The target was a DUF306 domain-containing protein from Leucobacter.

Target sequence: MNRSLRVLALSAALTGLLAFSACSSGDASVVGAWGAPDTRGEPSLVFEQDGSYSGNDGCNNVGGRWSEDGDSIDLGNMHSTLMYCEGVDTWLGLARSAELSGDTLTLLDEDGGEIGTLQRADG

Starting nanobody, numbered sequentially along the chain: QVQLQESGGGLVQPGGSLRLSCAASGSISRLSLMGWYRQAPGKQRELVAAIFRSGRTLYADSVKGRFTISRDNAKNTVYLQMNSLKPEDTAVYYCTARASRAAEQYWGQGTQVTVSS

The predicted pose of the binder on its target:
């Protein structure tokens, strides 16, 4: 709001475009790494532009294909090695869809219940 | 706060059948996933089958076509029908359940299944 003075001076039409760019329908915004891919026992996902994703639930390698379904991300039937690891909460392996909000990816099971979140990885 | 009680294990000959049951009680609202893992002596615990509240199922490759998982959401009970049993199916079978929020995964005490002539 307070920095909008320059934006308003440039163009009102670009203000609408900037809002669309911030809410871009999942192109580069979901593509990339999420979670802590280099931290043992922590969940992570990497989304590729080609519609594939891969990662680890803290114990098992996971992966599949993703697509946009309205304003959410459909993860399809995530494949996993489904091993048991003592002391590791492998909640990511239950994910069916995701919702993106800024740098937070919220993972949902197939009943629509939130099961966890991942932060966009810096890097 | 969630208790899981397995039943239906036992001794059976190769080619036989067993049906396992697992009833959940306690703070059981919003259980999203229920299922079965098994552990043979000296082996890691492994998935057998799981079922979501929606009815979607997952099976280990080693049991596909022989085992069927089902659930009764009103009773918070999961069932495993095990047909064409083999000696390799001998294990302790553990019921598991998970709530939809990132809550602790719950486990039963296990029930022994022994497939032997």

All structures and effects described here were computed with a model, and none was measured.

## Mutant 1: R98L

The R98L mutant was predicted to be a weaker binder than the starting nanobody, which served as the first working design. The edit replaced a positive charge in CDR3 with a hydrocarbon side chain. Neither version could be placed reliably on the target, so no particular contact accounted for the decline.

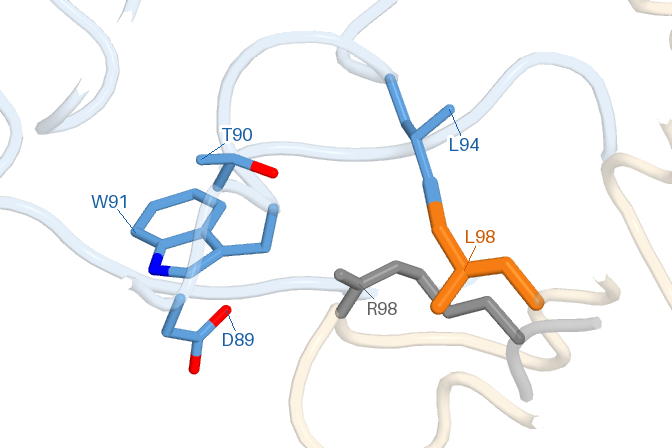
R98L near target Asp89, Thr90, Trp91 and Leu94, with the old side chain in gray, the new one in orange and target residues in blue. Dashes in these pictures mark polar contacts in a single prediction; the discussion ignores those that don't recur across predictions.

## Mutant 2: F52I

When F52I was introduced into the working design, predicted binding declined. A flat aromatic ring in CDR2 gave way to a smaller, branched side chain. The binding position remained uncertain, and the edit was dropped.

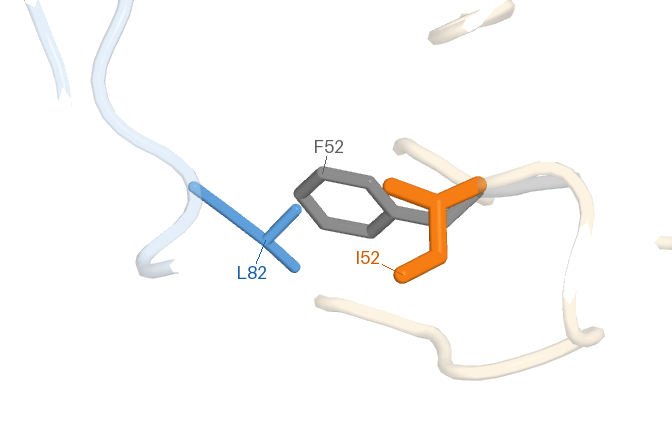
F52I near target Leu82, with the old binder overlaid on the new pose.

## Mutant 3: L33N+R56L

The L33N+R56L mutant was modelled as binding less tightly than the working design. It made a hydrophobic CDR1 position polar and a charged CDR2 position hydrophobic. No dependable arrangement of the complex emerged to explain the result, and both edits were discarded.

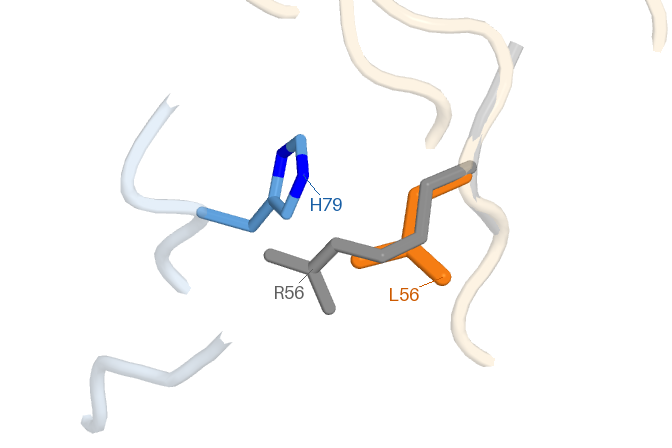
R56L near target His79, with the old binder overlaid on the new pose.

## Mutant 4: S32E+S100G

With S32E+S100G, expected binding was diminished. CDR1 gained a negative charge and CDR3 lost a hydroxyl group. The nanobody still had no clear footing on the target, and the starting sequence was retained.

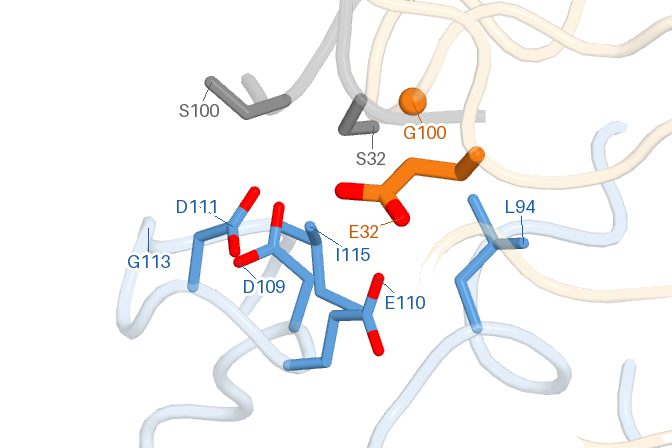
S32E+S100G with target Leu94, Asp109, Glu110, Asp111 and Ile115.

## Mutant 5: F52L+R56N

The F52L+R56N mutant was predicted to be a weaker binder than the working design. Both edits lay in CDR2, one removing a ring and the other a charge. The model again left the interface unresolved, and neither edit was kept.

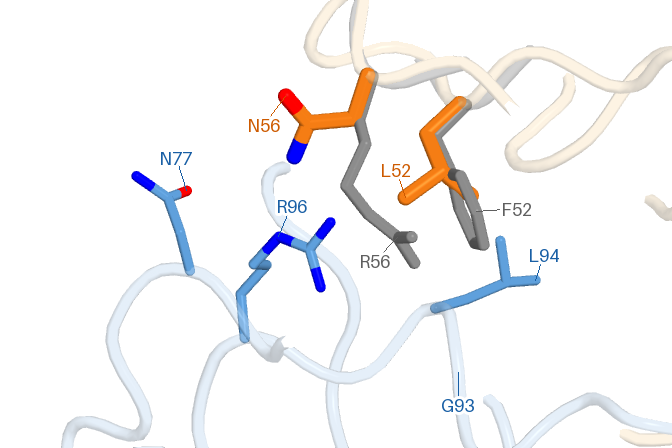
F52L+R56N near target Asn77, Gly93, Leu94 and Arg96, with the old binder overlaid on the new pose.

## Mutant 6: S54V

When S54V was introduced, computed binding declined. Valine put a branched, nonpolar group in place of a small polar one in CDR2. There were no trustworthy contacts to compare, and the working design stayed as it was.

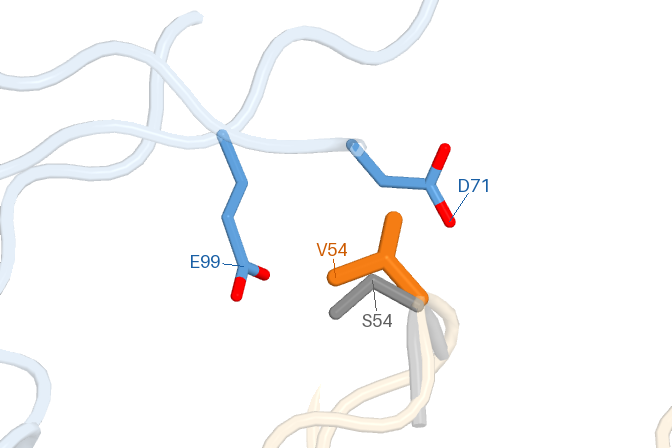
S54V near target Asp71 and Glu99, with the old binder overlaid on the new pose.

## Mutant 7: S32L+S54R

The S32L+S54R mutant was predicted to bind more tightly than the working design, and a defined complex appeared for the first time. In CDR1, Leu32 rested against target Leu94, a helix residue, and Asp109, a strand residue. In CDR2, Arg54 lay along target Glu110, made a backbone hydrogen bond with it and formed a salt bridge with Asp111.

The pair plausibly suited a surface where an exposed leucine adjoined an acidic stretch: one edit offered hydrocarbon, the other a positive charge. Their separate contributions were unknown, and both were carried forward.

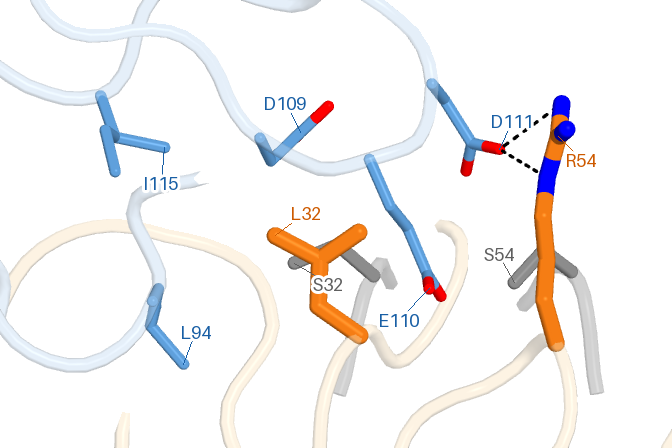
S32L+S54R with target Leu94, Asp109, Glu110, Asp111 and Ile115.

## Mutant 8: L32R+R98I

With L32R+R98I, predicted binding was sharply diminished. In the working design, binder Leu32 and Arg98 both leaned on target Leu94, and Arg98 also formed a salt bridge with Asp89. The mutant had no well-defined position. Isoleucine could not replace the charge pairing, and arginine may have fitted poorly where leucine had been, so either edit could have been responsible. Both were rejected.

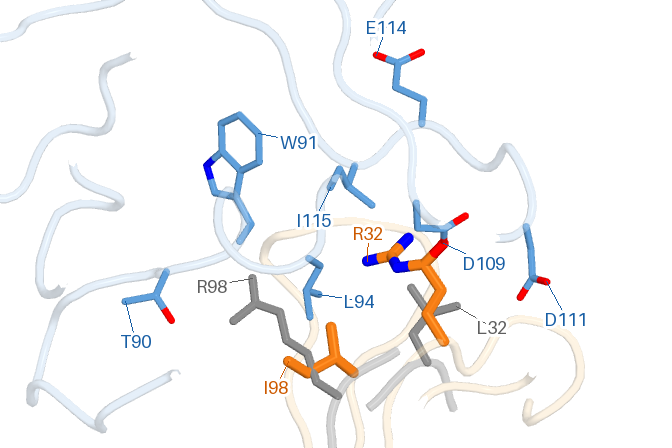
L32R+R98I with target Thr90, Trp91, Leu94, Asp109 and Asp111.

## Mutant 9: L33Y

The L33Y mutant was predicted to be a much weaker binder than the working design. Leu33 in CDR1 had made a hydrophobic contact with target Leu94, whereas with tyrosine the complex was no longer resolved. The longer, rigid side chain may have lacked room, and leucine was retained.

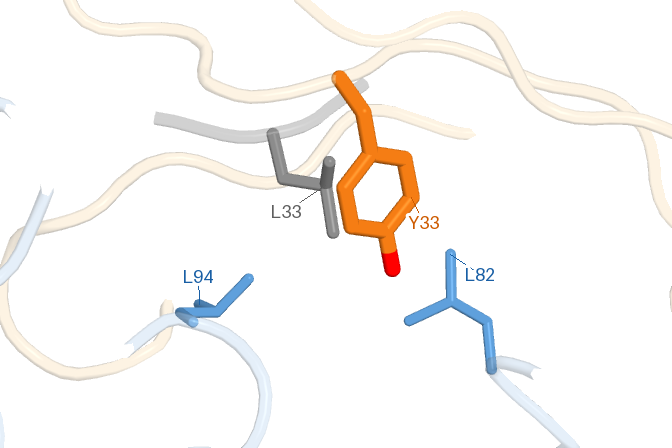
L33Y with target Leu82 and Leu94.

## Mutant 10: F52Y

When F52Y was introduced, modelled binding declined steeply. The binder's Phe52 had sat against target Leu94 and Glu110, and adding a hydroxyl left the nanobody without a reliable placement. In this arrangement the ring's surroundings apparently could not accommodate the extra polar group. The working design was unchanged.

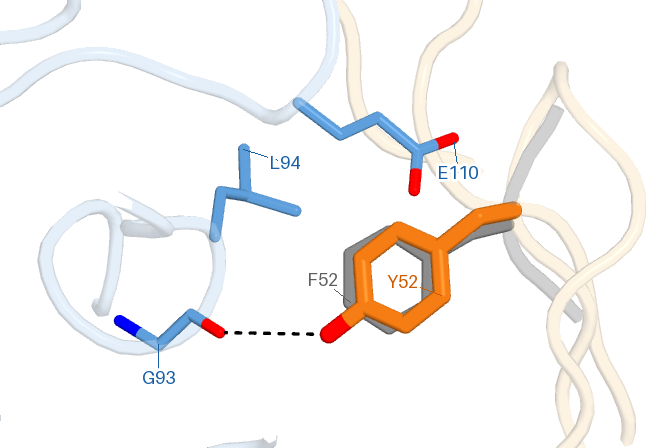
F52Y with target Gly93, Leu94 and Glu110.

## Mutant 11: F52Y+R101G+A102S

The F52Y+R101G+A102S mutant was predicted to bind far more tightly than the working design. Tyr52 gave up phenylalanine's close contacts and only grazed target Leu82, Gly93 and Leu94. In CDR3, Arg101 had lacked a consistent partner, but Gly101 made a backbone hydrogen bond to target Asp109. Ala102 had brushed target Asp89, while Ser102 brushed Ile115.

The interface also shifted elsewhere. Binder Leu33 met target Leu82, binder Leu58 met Thr81, and binder Ser100 hydrogen-bonded to Asp111. Meanwhile, binder Arg53 and Arg54 lost their backbone hydrogen bonds to target Glu110, and Arg53 lost its salt bridge with Asp111.

Since F52Y alone had been unfavorable, the gain required at least one of the CDR3 edits. Glycine's flexibility may have let that loop approach the target and the nanobody settle differently, although no mutant isolated this effect. All three edits entered the working design.

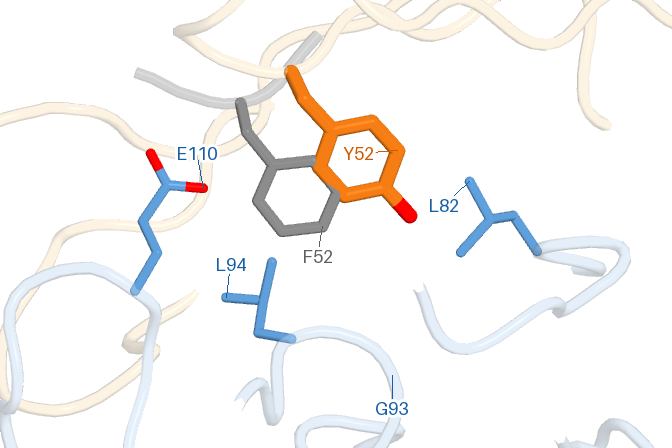
F52Y with target Leu82, Gly93, Leu94 and Glu110.

## Mutant 12: L33W

With L33W, expected binding was greatly diminished. Binder Leu33 had spanned target Leu82 and Leu94, and no dependable complex formed with tryptophan in its place. Together with L33Y, this suggested a space suited to leucine but too tight for an aromatic ring. The edit was dropped.

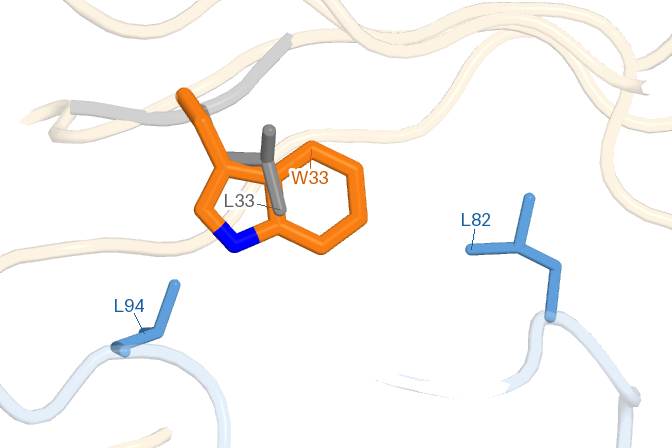
L33W with target Leu82 and Leu94.

## Mutant 13: A103G

The A103G mutant was predicted to be a stronger binder than the working design. Ala103 in CDR3 had pressed against target Ile115, whereas Gly103 only skimmed Ile115 and Leu94. The lighter contact did not explain the gain; removing the methyl group may have relieved crowding or allowed a more comfortable backbone conformation. The edit was carried forward.

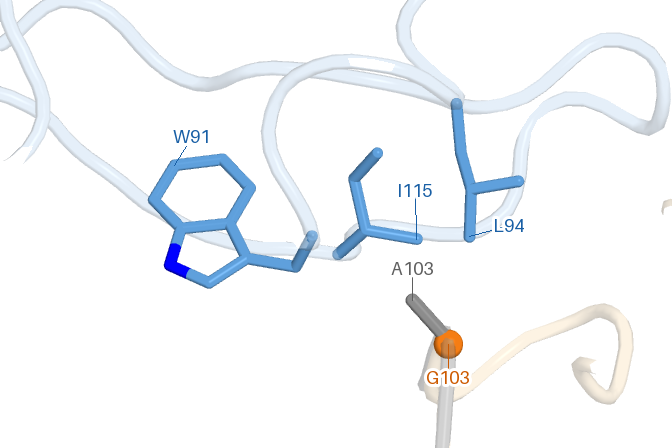
A103G with target Trp91, Leu94 and Ile115.

## Mutant 14: Y52L

When Y52L was introduced, predicted binding declined. The binder's Tyr52 had lain lightly against target Met78, Leu82, Gly93 and Arg96, while Leu52 settled on Glu110. Binder Arg53 and Arg54 regained their backbone hydrogen bonds to Glu110, and Leu32 reached target Leu94. However, binder Leu33 lost both target leucines, and Arg30 lost a salt bridge with Asp111.

With the remodelled CDR3, tyrosine thus seemed to matter less for its own contacts than for the orientation it supported. It was retained.

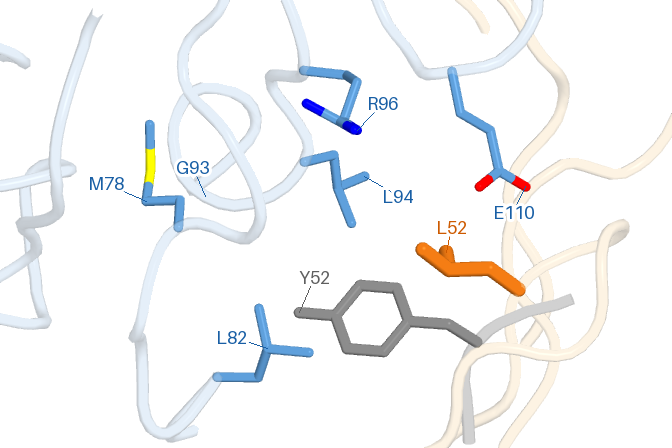
Y52L with target Met78, Leu82, Gly93, Leu94, Arg96 and Glu110.

## Mutant 15: R53H+R98K

The R53H+R98K mutant was modelled as binding far less tightly than the working design, and its position became uncertain. Binder Arg53 had made only glancing contact with target Glu110. Arg98 had done much more, pairing with target Asp89, hydrogen-bonding to Thr90 and lying against Leu94. Lysine kept the charge but lacked arginine's broad, flat hydrogen-bonding group. This was a plausible cause, though the histidine could also have contributed. Neither edit was kept.

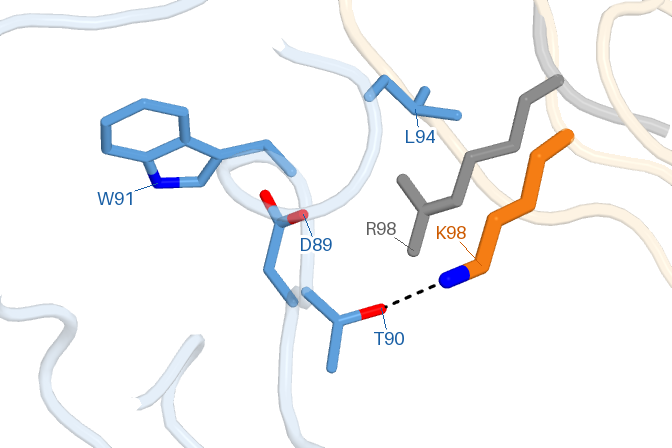
R98K with target Asp89, Thr90, Trp91 and Leu94.

## Mutant 16: L58N

With L58N, computed binding was diminished. Leu58 in CDR2 had covered Thr81 and Leu82 in a target loop. Asn58 stayed against Leu82 and hydrogen-bonded to the backbone of target Ser80, but lost the Thr81 contact. A polar group must shed water to make such a bond, which probably did not repay the lost hydrophobic contact. Leucine was retained.

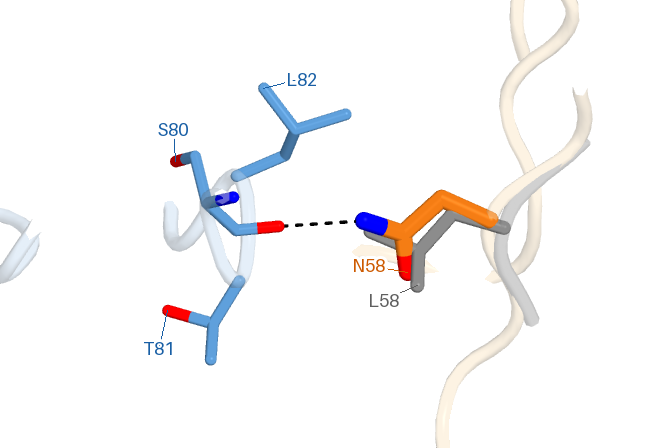
L58N with target Ser80, Thr81 and Leu82.

## Mutant 17: S100T+G103L

The S100T+G103L mutant was predicted to be a much weaker binder than the working design. Binder Ser100 had hydrogen-bonded to target Asp111, and Gly103 had passed close to Leu94 and Ile115. With both enlarged, the complex was no longer well defined. Crowding of CDR3 would agree with the earlier preference for glycine over alanine at 103, but the edits were not separated. Both were discarded.

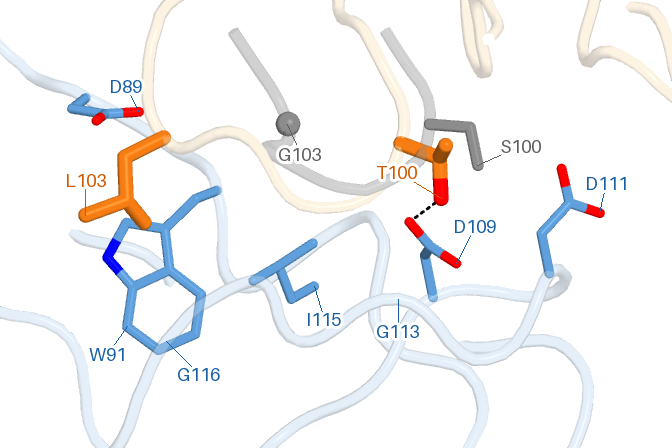
S100T+G103L with target Asp89, Trp91, Asp109, Asp111 and Ile115.

## Mutant 18: Y52F+R53K+R54S

When Y52F+R53K+R54S was introduced, expected binding declined. Phe52 traded tyrosine's light contacts for closer ones with target Leu94 and Glu110. Lys53 formed a salt bridge with target Asp111, where arginine had only grazed Glu110. Ser54 replaced Arg54's salt bridge and packing at Glu110 with a hydrogen bond. Binder Arg56 also paired with Glu110, and Arg98 met target Trp91.

As with Y52L, however, binder Leu33 left both target leucines and Arg30 left Asp111. The repeated pattern pointed toward the loss of tyrosine, without excluding the other edits. The working design was retained.

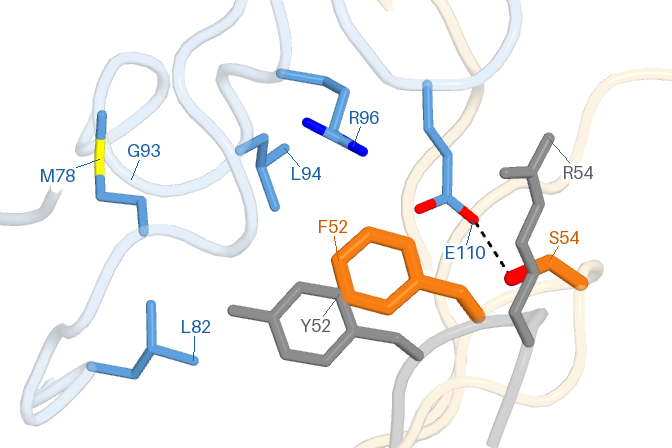
Y52F+R54S with target Met78, Leu82, Gly93, Leu94, Arg96 and Glu110.

## Mutant 19: L32T+S102A

The L32T+S102A mutant was predicted to bind far less tightly than the working design. Binder Leu32 had rested on target Asp109 and Glu110, and Ser102 had lightly touched Glu114 and Ile115. The mutant could not be placed reliably. Threonine may have been too short to replace leucine, or serine's hydroxyl may have supported the CDR3 conformation. Neither edit was adopted.

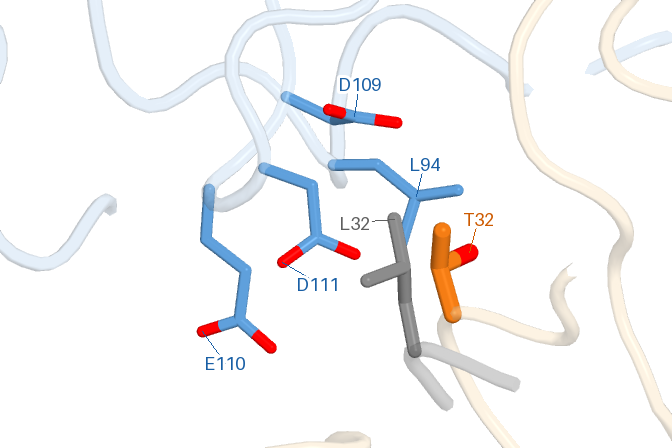
L32T with target Leu94, Asp109, Glu110 and Asp111.

## The resulting design

The best design was mutant 13, carrying S32L+F52Y+S54R+R101G+A102S+A103G. Its predicted binding was far better than that of the starting nanobody, and its interface was modelled with moderate confidence.

Final sequence: QVQLQESGGGLVQPGGSLRLSCAASGSISRLLLMGWYRQAPGKQRELVAAIYRRGRTLYADSVKGRFTISRDNAKNTVYLQMNSLKPEDTAVYYCTARASGSGEQYWGQGTQVTVSS

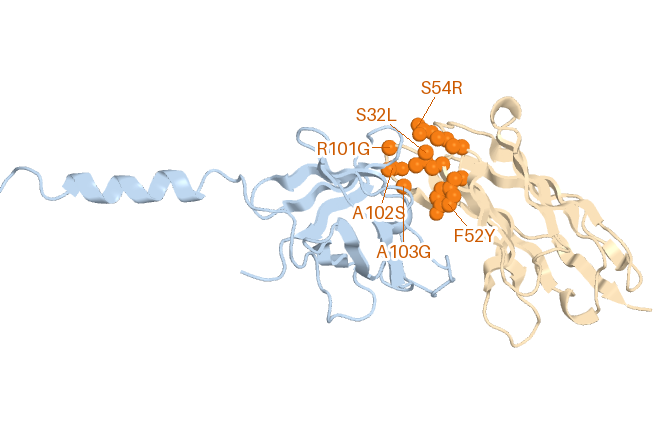
The whole final complex, with the target in pale blue, the binder in pale orange and side chains that differ from the start as orange spheres.

The predictions favored hydrophobic cover for target Leu82 and Leu94. Leucine at binder position 33 reached both, while leucine at 58 covered Thr81 and Leu82. The nanobody's framework, which was never edited, extended this surface: Leu47 met target Leu82, Tyr37 hydrogen-bonded to its backbone, and Tyr37, Arg45 and Trp107 surrounded target Tyr84.

At the target's acidic residues, the favored design placed binder Arg98 at Asp89, Arg54 at Glu110 and Arg30 at Asp111, with Leu32 lying against Asp109 and Glu110. Small CDR3 residues suited the same region, with Ser100 bonding to target Asp111, the Gly101 backbone to Asp109, and Gly103 sitting near Ile115. Tyrosine was preferred at binder position 52, but only alongside the remodelled CDR3. Binder Arg56 touched target Asn77 but lay near the like-charged Arg96, a possible remaining strain.

The predictions argued against aromatic rings at binder position 33, asparagine at 58, and new polar contacts bought at the expense of hydrophobic ones. Less directly, since the evidence came from combined edits, they also discouraged replacing Leu32 or adding bulk at both 100 and 103. Every mutant that replaced Arg98, even with lysine, was predicted to bind more weakly.